# Changing a minibinder against a bacterial GatB/YqeY protein

The target is a bacterial GatB/YqeY domain-containing protein, possibly just one domain of it. Its site is almost entirely helical and mixes charged side chains with methionine and phenylalanine.

Target sequence: MSLLERVQKDMVSAMKAKEELRLNAIRMIKAALLKHKADTMQEADEAAEMKILSSLIKQRRESADMFRKGGREDQALKEEAELKLIEGYMPAAAGEEEIERAIEAAMAETGITSLKQMGVVMKAAQAKLAGKRVDGKAMSEKVRSKLS

Starting binder, a 63-residue minibinder: MSDYLTLKEVLEIVDEIGPLDDEDGRELLRAYAANGGRLTRAQAREMREEFEALRRERERERR

The structures and binding effects described here may be plausible, but all are computed rather than measured. Each trial changes the best design so far, called the parent, which initially is the starting binder. Changes always refer to binder residues.

## Trial 1

Should I expect L29->Y to boost binding?

Result: No, a decline is predicted. L29, in helix 2, rests against target S63, M66 and F67. Tyrosine keeps these contacts and hydrogen-bonds to the M66 backbone, while binder A33 gains packing. However, binder E23 loses its hydrogen bond to target N24, so the larger ring may shift the helix. The parent stays.

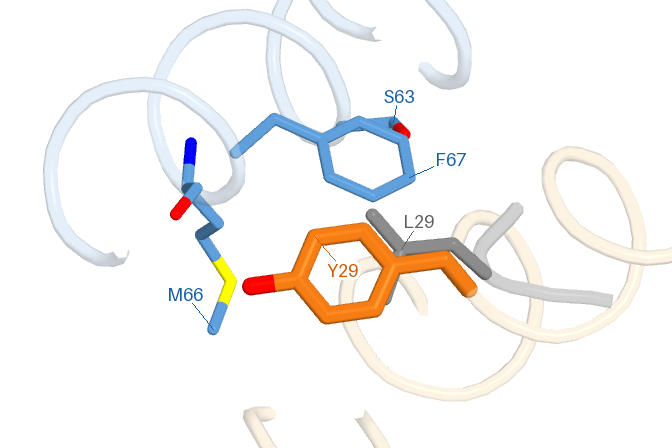
L29->Y beside target S63, M66 and F67, with the old side chain gray, the new one orange and target residues blue. Here and below, any dashes link polar atoms that lie close in one sampled model; only those that persist from model to model count as bonds in the text.

## Trial 2

Is the variant with R30->H and Y32->V predicted to be a weaker or stronger partner?

Result: Much weaker, it appears. In the parent's helix 2, R30 forms salt bridges with target E79 and E82, and Y32 touches target M66. The variant has no reliable pose. Histidine is shorter and mostly uncharged, which could break the bridges, but either change may be responsible. Neither is kept.

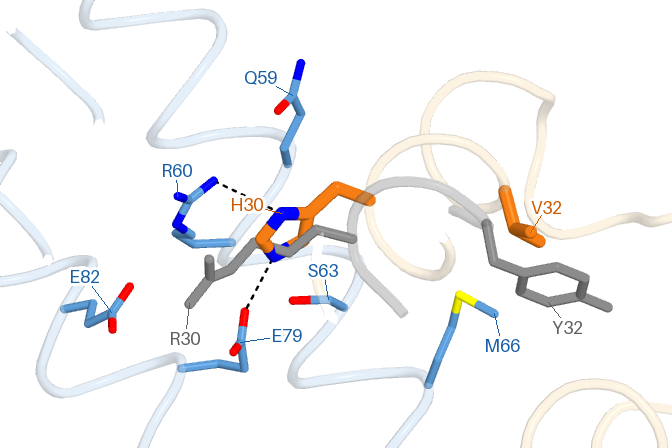
R30->H and Y32->V near target R60, M66, E79 and E82.

## Trial 3

Should the pair L11->V and E23->M be avoided?

Result: Yes, predicted binding drops. L11, in helix 1, reaches target F67, G70 and R72, whereas the shorter valine reaches only R72. In helix 2, M23 still touches target N24 but lacks glutamate's hydrogen bond. Either loss could matter, and the parent stands.

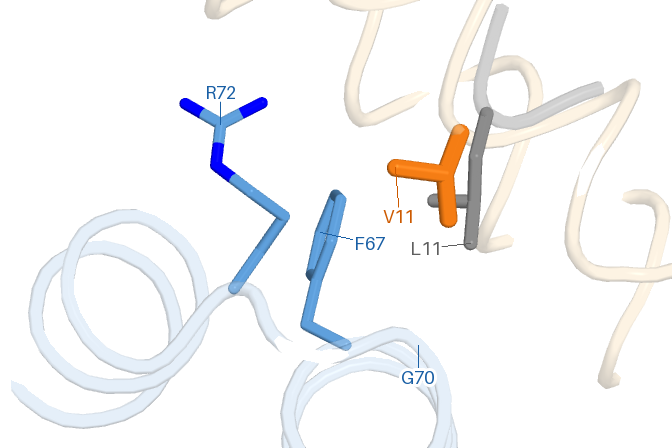
L11->V beside target F67, G70 and R72.

## Trial 4

Claim: the A33->I variant is a better predicted binder than the parent. Agree or disagree?

Result: Disagree; it comes out about equal. A33, in helix 2, touches target M66, and isoleucine extends the contact to target E62 and S63. There seems to be room for a larger side chain, without a clear reward here. The parent keeps alanine.

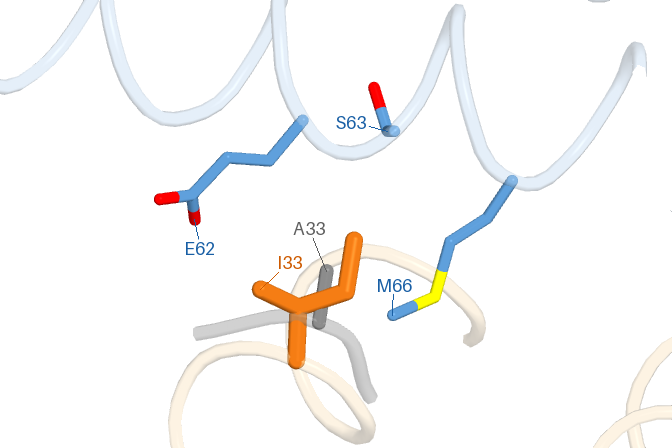
A33->I beside target E62, S63 and M66.

## Trial 5

Does the E23->R variant bind the target more tightly than the parent in the model?

Result: No, predicted binding is essentially unchanged. E23 hydrogen-bonds to target N24 but lies near the negative target E82. Arginine keeps the N24 packing, loses the hydrogen bond and approaches the positive target R27. One repulsion may simply replace another. The change is dropped.

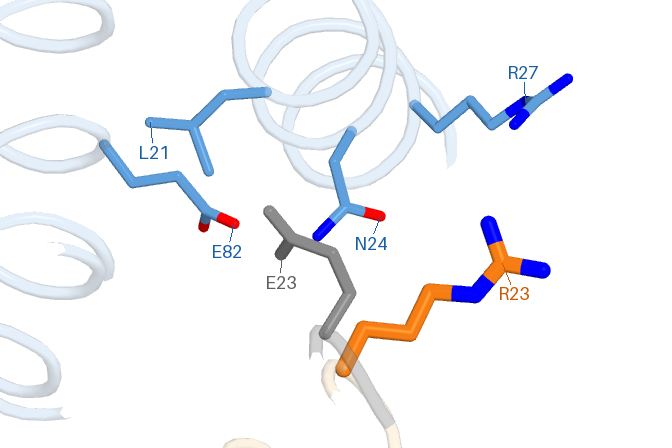
E23->R among target N24, R27 and E82.

## Trial 6

Is the variant with L11->G and R30->M expected to bind worse than the parent?

Result: Yes, far worse, with no dependable pose. Glycine removes the side chain that meets target F67, G70 and R72, and it tends to loosen helices. Methionine cannot form R30's salt bridges with target E79 and E82. Their effects cannot be separated, and both are discarded.

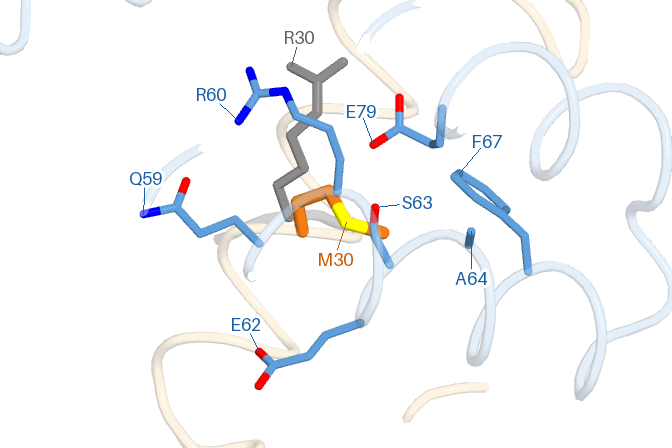
R30->M near target R60, S63 and E79, with the variant laid onto the parent's pose.

## Trial 7

Should I expect L7->N with Y32->F to boost binding?

Result: No, the prediction is a steep decline. L7, in helix 1, only grazes target M66 and K69, while Y32 leans on M66. The variant finds no convincing pose, which such modest contacts do not explain. Replacing leucine with polar asparagine, or removing tyrosine's hydroxyl, might disturb the binder's own fold. The parent stays.

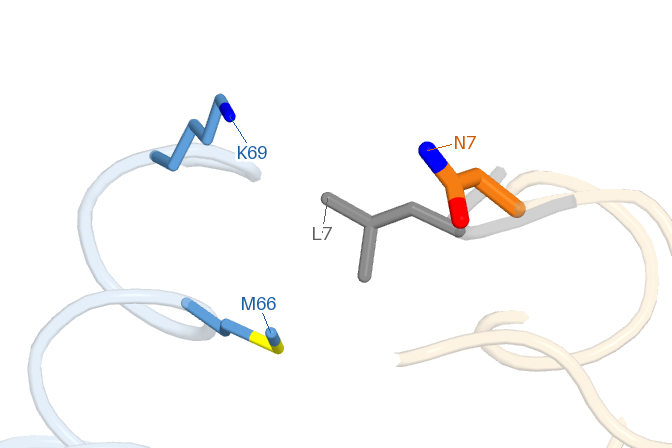
L7->N near target M66 and K69, with the variant laid onto the parent's pose.

## Trial 8

Does the model make the variant with R30->L and Y32->I a weaker or stronger partner?

Result: Much weaker, and its pose is uncertain. Leucine offers no charge to target E79 and E82, and isoleucine replaces the ring beside target M66. Every R30 replacement so far fares badly, suggesting that its charge matters, though each comes with another change. Neither change is adopted.

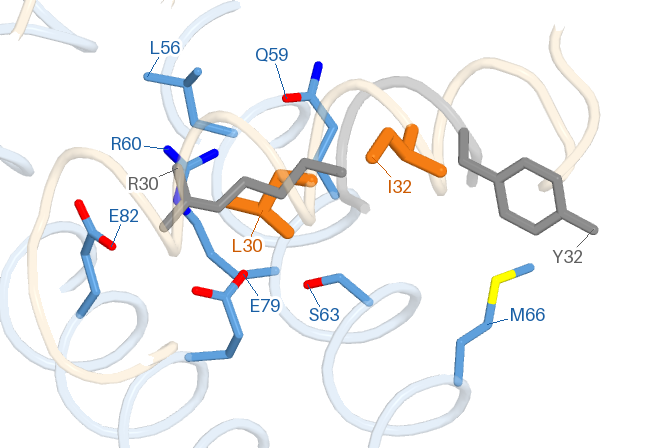
R30->L and Y32->I near target M66, E79 and E82, with the variant laid onto the parent's pose.

## Trial 9

Should E27->D be avoided?

Result: Not necessarily; it is predicted to be neutral. Both acids sit in helix 2 and only brush target M28, so shortening the side chain probably costs little in this parent. Glutamate stays.

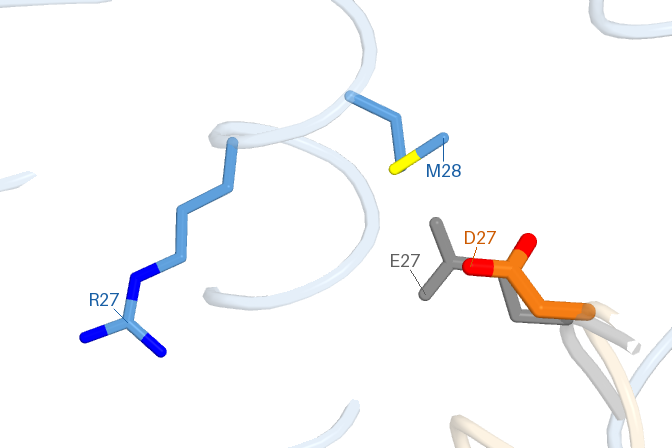
E27->D near target R27 and M28.

## Trial 10

Claim: the variant with L7->M and R26->N is a better predicted binder than the parent. Agree or disagree?

Result: Disagree; it is predicted to bind far worse and has no trustworthy pose. R26, in helix 2, lies along target F67, Q75 and K78 and pairs with target E79 and E82. Short, neutral asparagine is poorly suited to either job. That seems a likelier cause than methionine at the lightly engaged position 7, but the trial does not separate them. The parent stands.

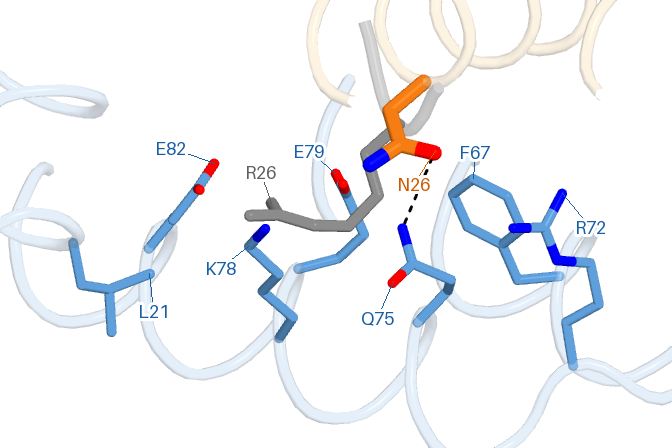
R26->N among target F67, Q75, K78, E79 and E82.

## Trial 11

Is the variant with R58->F and E61->Y modelled to bind more tightly than the parent?

Result: Yes, tighter binding is predicted. In helix 3, R58 places a positive charge near target R27. Phenylalanine packs against that arginine instead, plausibly turning repulsion into useful contact. E61 only skims target M15, and Y61 makes no lasting contact. Both changes enter the new parent.

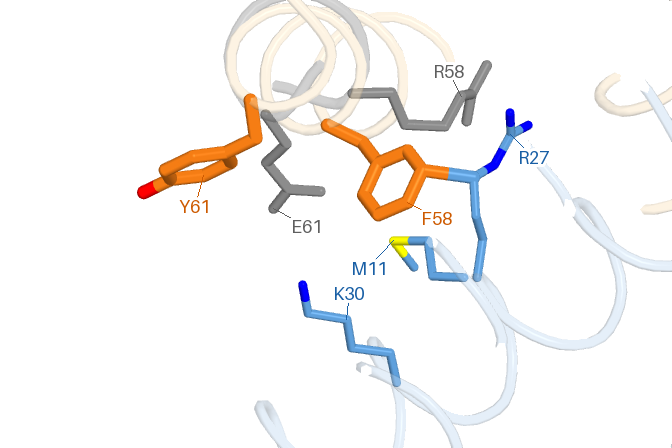
R58->F and E61->Y near target M11, R27 and K30, with the old binder laid onto the new pose.

## Trial 12

Is the Y61->E variant expected to bind worse than the parent?

Result: No, it is predicted to be better. Where tyrosine has no steady partner, the restored glutamate forms a salt bridge with target K30. Binder E27 also gains one with target R27. This variant becomes the parent. It differs from the start only by R58->F, so phenylalanine earns the credit for the net gain.

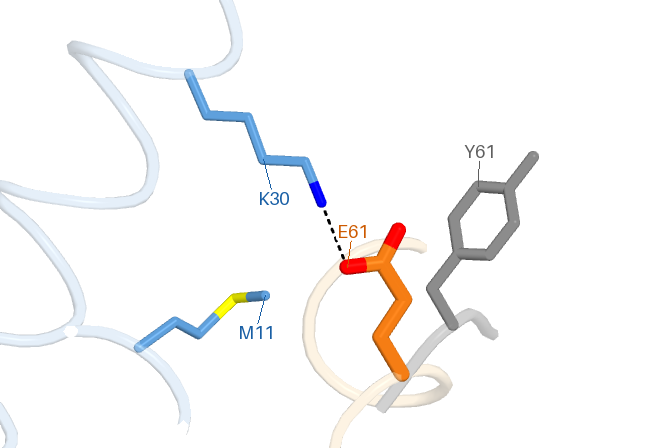
Y61->E near target M11 and K30.

## Trial 13

Should I expect G18->A with D22->E to boost binding?

Result: No, the model points to a decline. A18, in a loop, gains only a faint touch on target Q75. In helix 2, E22 keeps aspartate's salt bridge to target K78 and adds packing. Elsewhere, binder E27 and F58 lose their contacts with target R27, and binder R62 loses its bridge to target E20. A stiffer loop or longer acid may shift the binder. The parent stays.

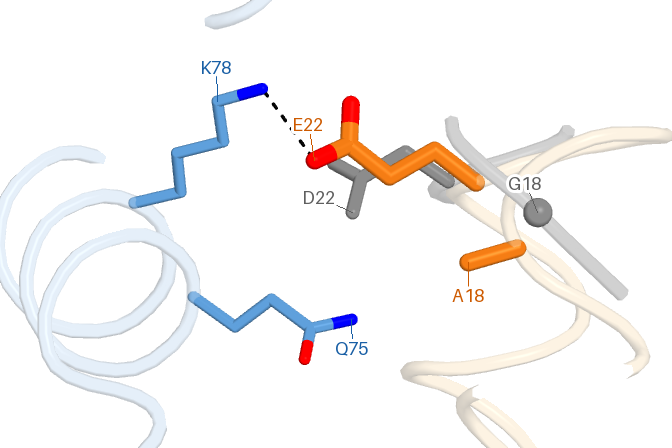
G18->A and D22->E near target Q75 and K78.

## Trial 14

Is the variant with A42->E and R62->A a weaker or stronger predicted partner?

Result: Stronger, it appears. Both changes lie in helix 3, and position 42 makes no stable target contact before or after. A62 keeps arginine's contact with target M15 but gives up the salt bridge to target E20, while binder R55 comes to rest against target R27. The helix may seat better, though the contacts do not clearly explain the gain. Both changes are carried forward.

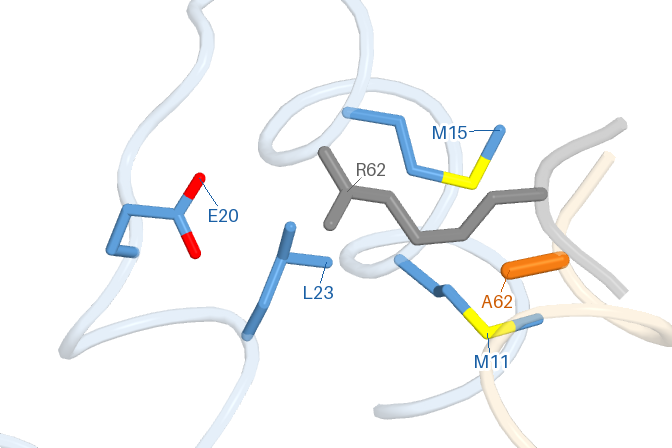
R62->A near target M11, M15 and E20.

## Trial 15

Should the pair E23->A and A33->I be avoided?

Result: No, it boosts predicted binding. Alanine gives up E23's hydrogen bond to target N24 and salt bridge to target R27, but removes a negative charge near target E20. I33 spreads across target E62, S63 and M66, as binder L29 and Y32 leave M66. Binder D22, R26 and R30 gain packing. A33->I alone is neutral in trial 4, so E23->A may contribute, but the parent has changed since then. Both changes join the parent.

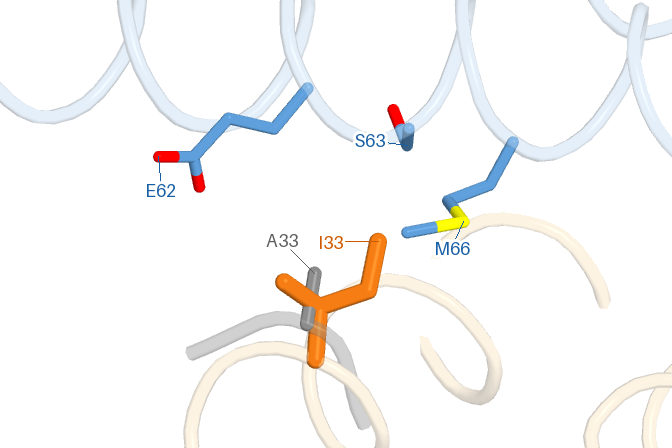
A33->I beside target E62, S63 and M66.

## Trial 16

Claim: the A23->V variant is a better predicted binder than the parent. Agree or disagree?

Result: Disagree; it is predicted to bind worse. A23 hardly reaches target N24 and R27. Valine packs against N24, but binder R30 loses its salt bridge to target E82. Since the larger arginine is tolerated in trial 5, valine's branching close to the helix backbone is a likelier problem than size. Alanine stays.

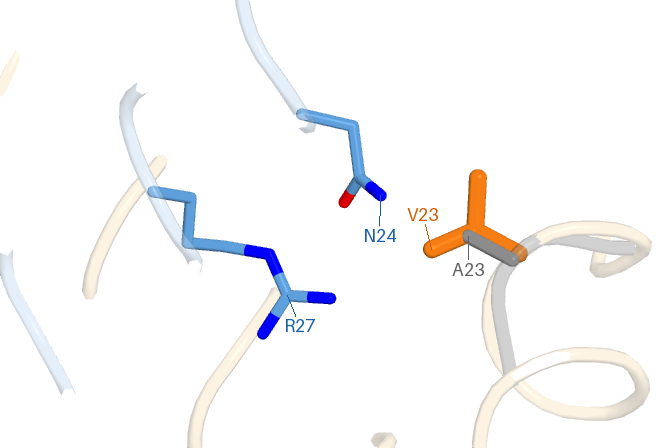
A23->V near target N24 and R27.

## Trial 17

Is the variant with E27->H and R63->K modelled to bind more tightly than the parent?

Result: No; predicted binding is much weaker. E27 pairs with target R27 and packs against target M28, whereas histidine only grazes M28. At the binder's tip, K63 loses arginine's contact with target M15. Binder R30 also loses target E82. New helix 3 contacts apparently cannot compensate, and neither change is kept.

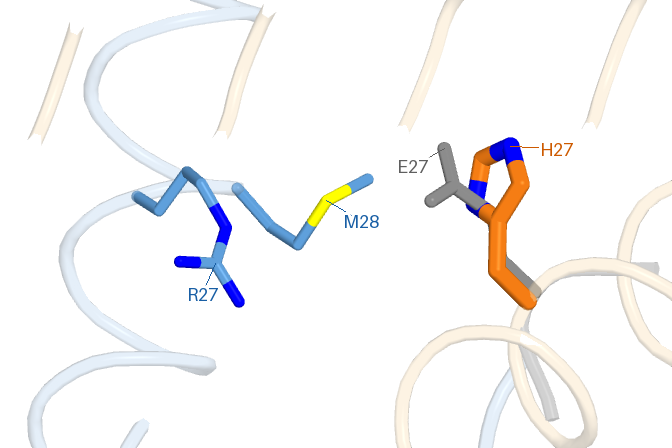
E27->H near target R27 and M28.

## Trial 18

Is the variant with E27->V and R55->T expected to bind worse than the parent?

Result: Yes, far worse. Valine loses E27's contacts with target R27 and M28. In helix 3, T55 still touches target R27 and removes a like-charge pairing, which would ordinarily help. Together with trial 17, this suggests that the acid at 27 now matters, although neither trial isolates it. The parent stands.

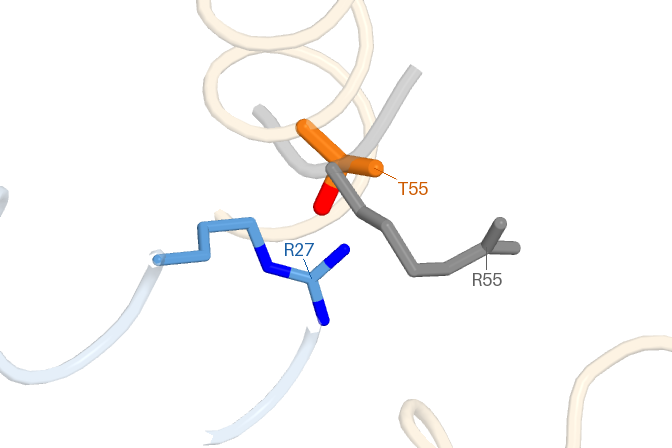
R55->T beside target R27.

## Trial 19

Should I expect R26->K to boost binding?

Result: No, a large decline is predicted, with no reliable pose. R26 packs along target F67, Q75 and K78 and bridges to target E79 and E82. Lysine keeps the charge but lacks arginine's reach and flat, hydrogen-bonding guanidinium group. Charge alone appears insufficient, and arginine stays.

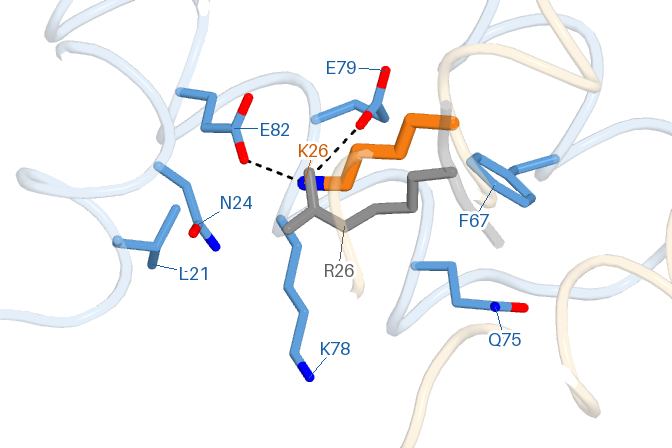
R26->K among target F67, Q75, K78, E79 and E82.

## What this target wants

The best design is the one from trial 15, carrying E23->A, A33->I, A42->E, R58->F and R62->A. It is predicted to bind far better than the start, with a confidently modelled interface.

Final binder: MSDYLTLKEVLEIVDEIGPLDDADGRELLRAYIANGGRLTREQAREMREEFEALRREFEREAR

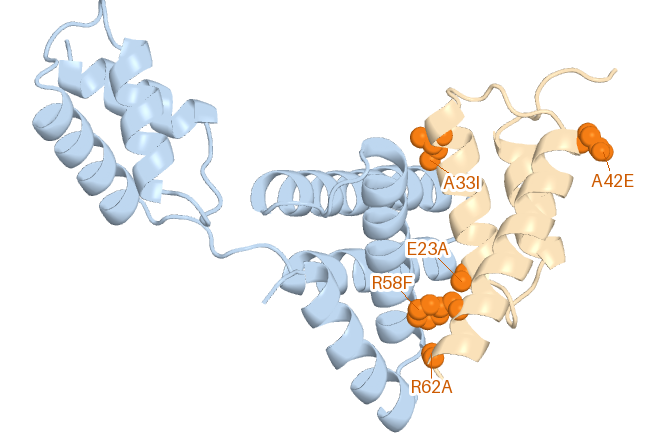
The final complex, with the target pale blue, the binder pale orange and side chains that differ from the start as orange spheres.

The predictions favor arginines at binder positions 26 and 30, facing target E79 and E82. The evidence is firmest at 26, where even lysine fares badly. Around them, binder D15 and D22 supply acids for target R72 and K78.

They also favor aliphatic side chains around target M66 and F67, supplied by binder L7, L11, L29 and I33. Near target R27, the preferred arrangement is an acid at binder position 27 and phenylalanine rather than arginine at 58. Glutamate does better than tyrosine at 61, and binder A62 and R63 cover target M15. Alanine at 23 and 62 is supported only as part of paired changes.

The predictions argue against tyrosine at 29, valine at 23 and replacing R26. With less certainty, they also discourage shrinking L11 or removing the charge at 27 or 30. An added contact is no guarantee of better predicted binding, especially when established contacts elsewhere are lost.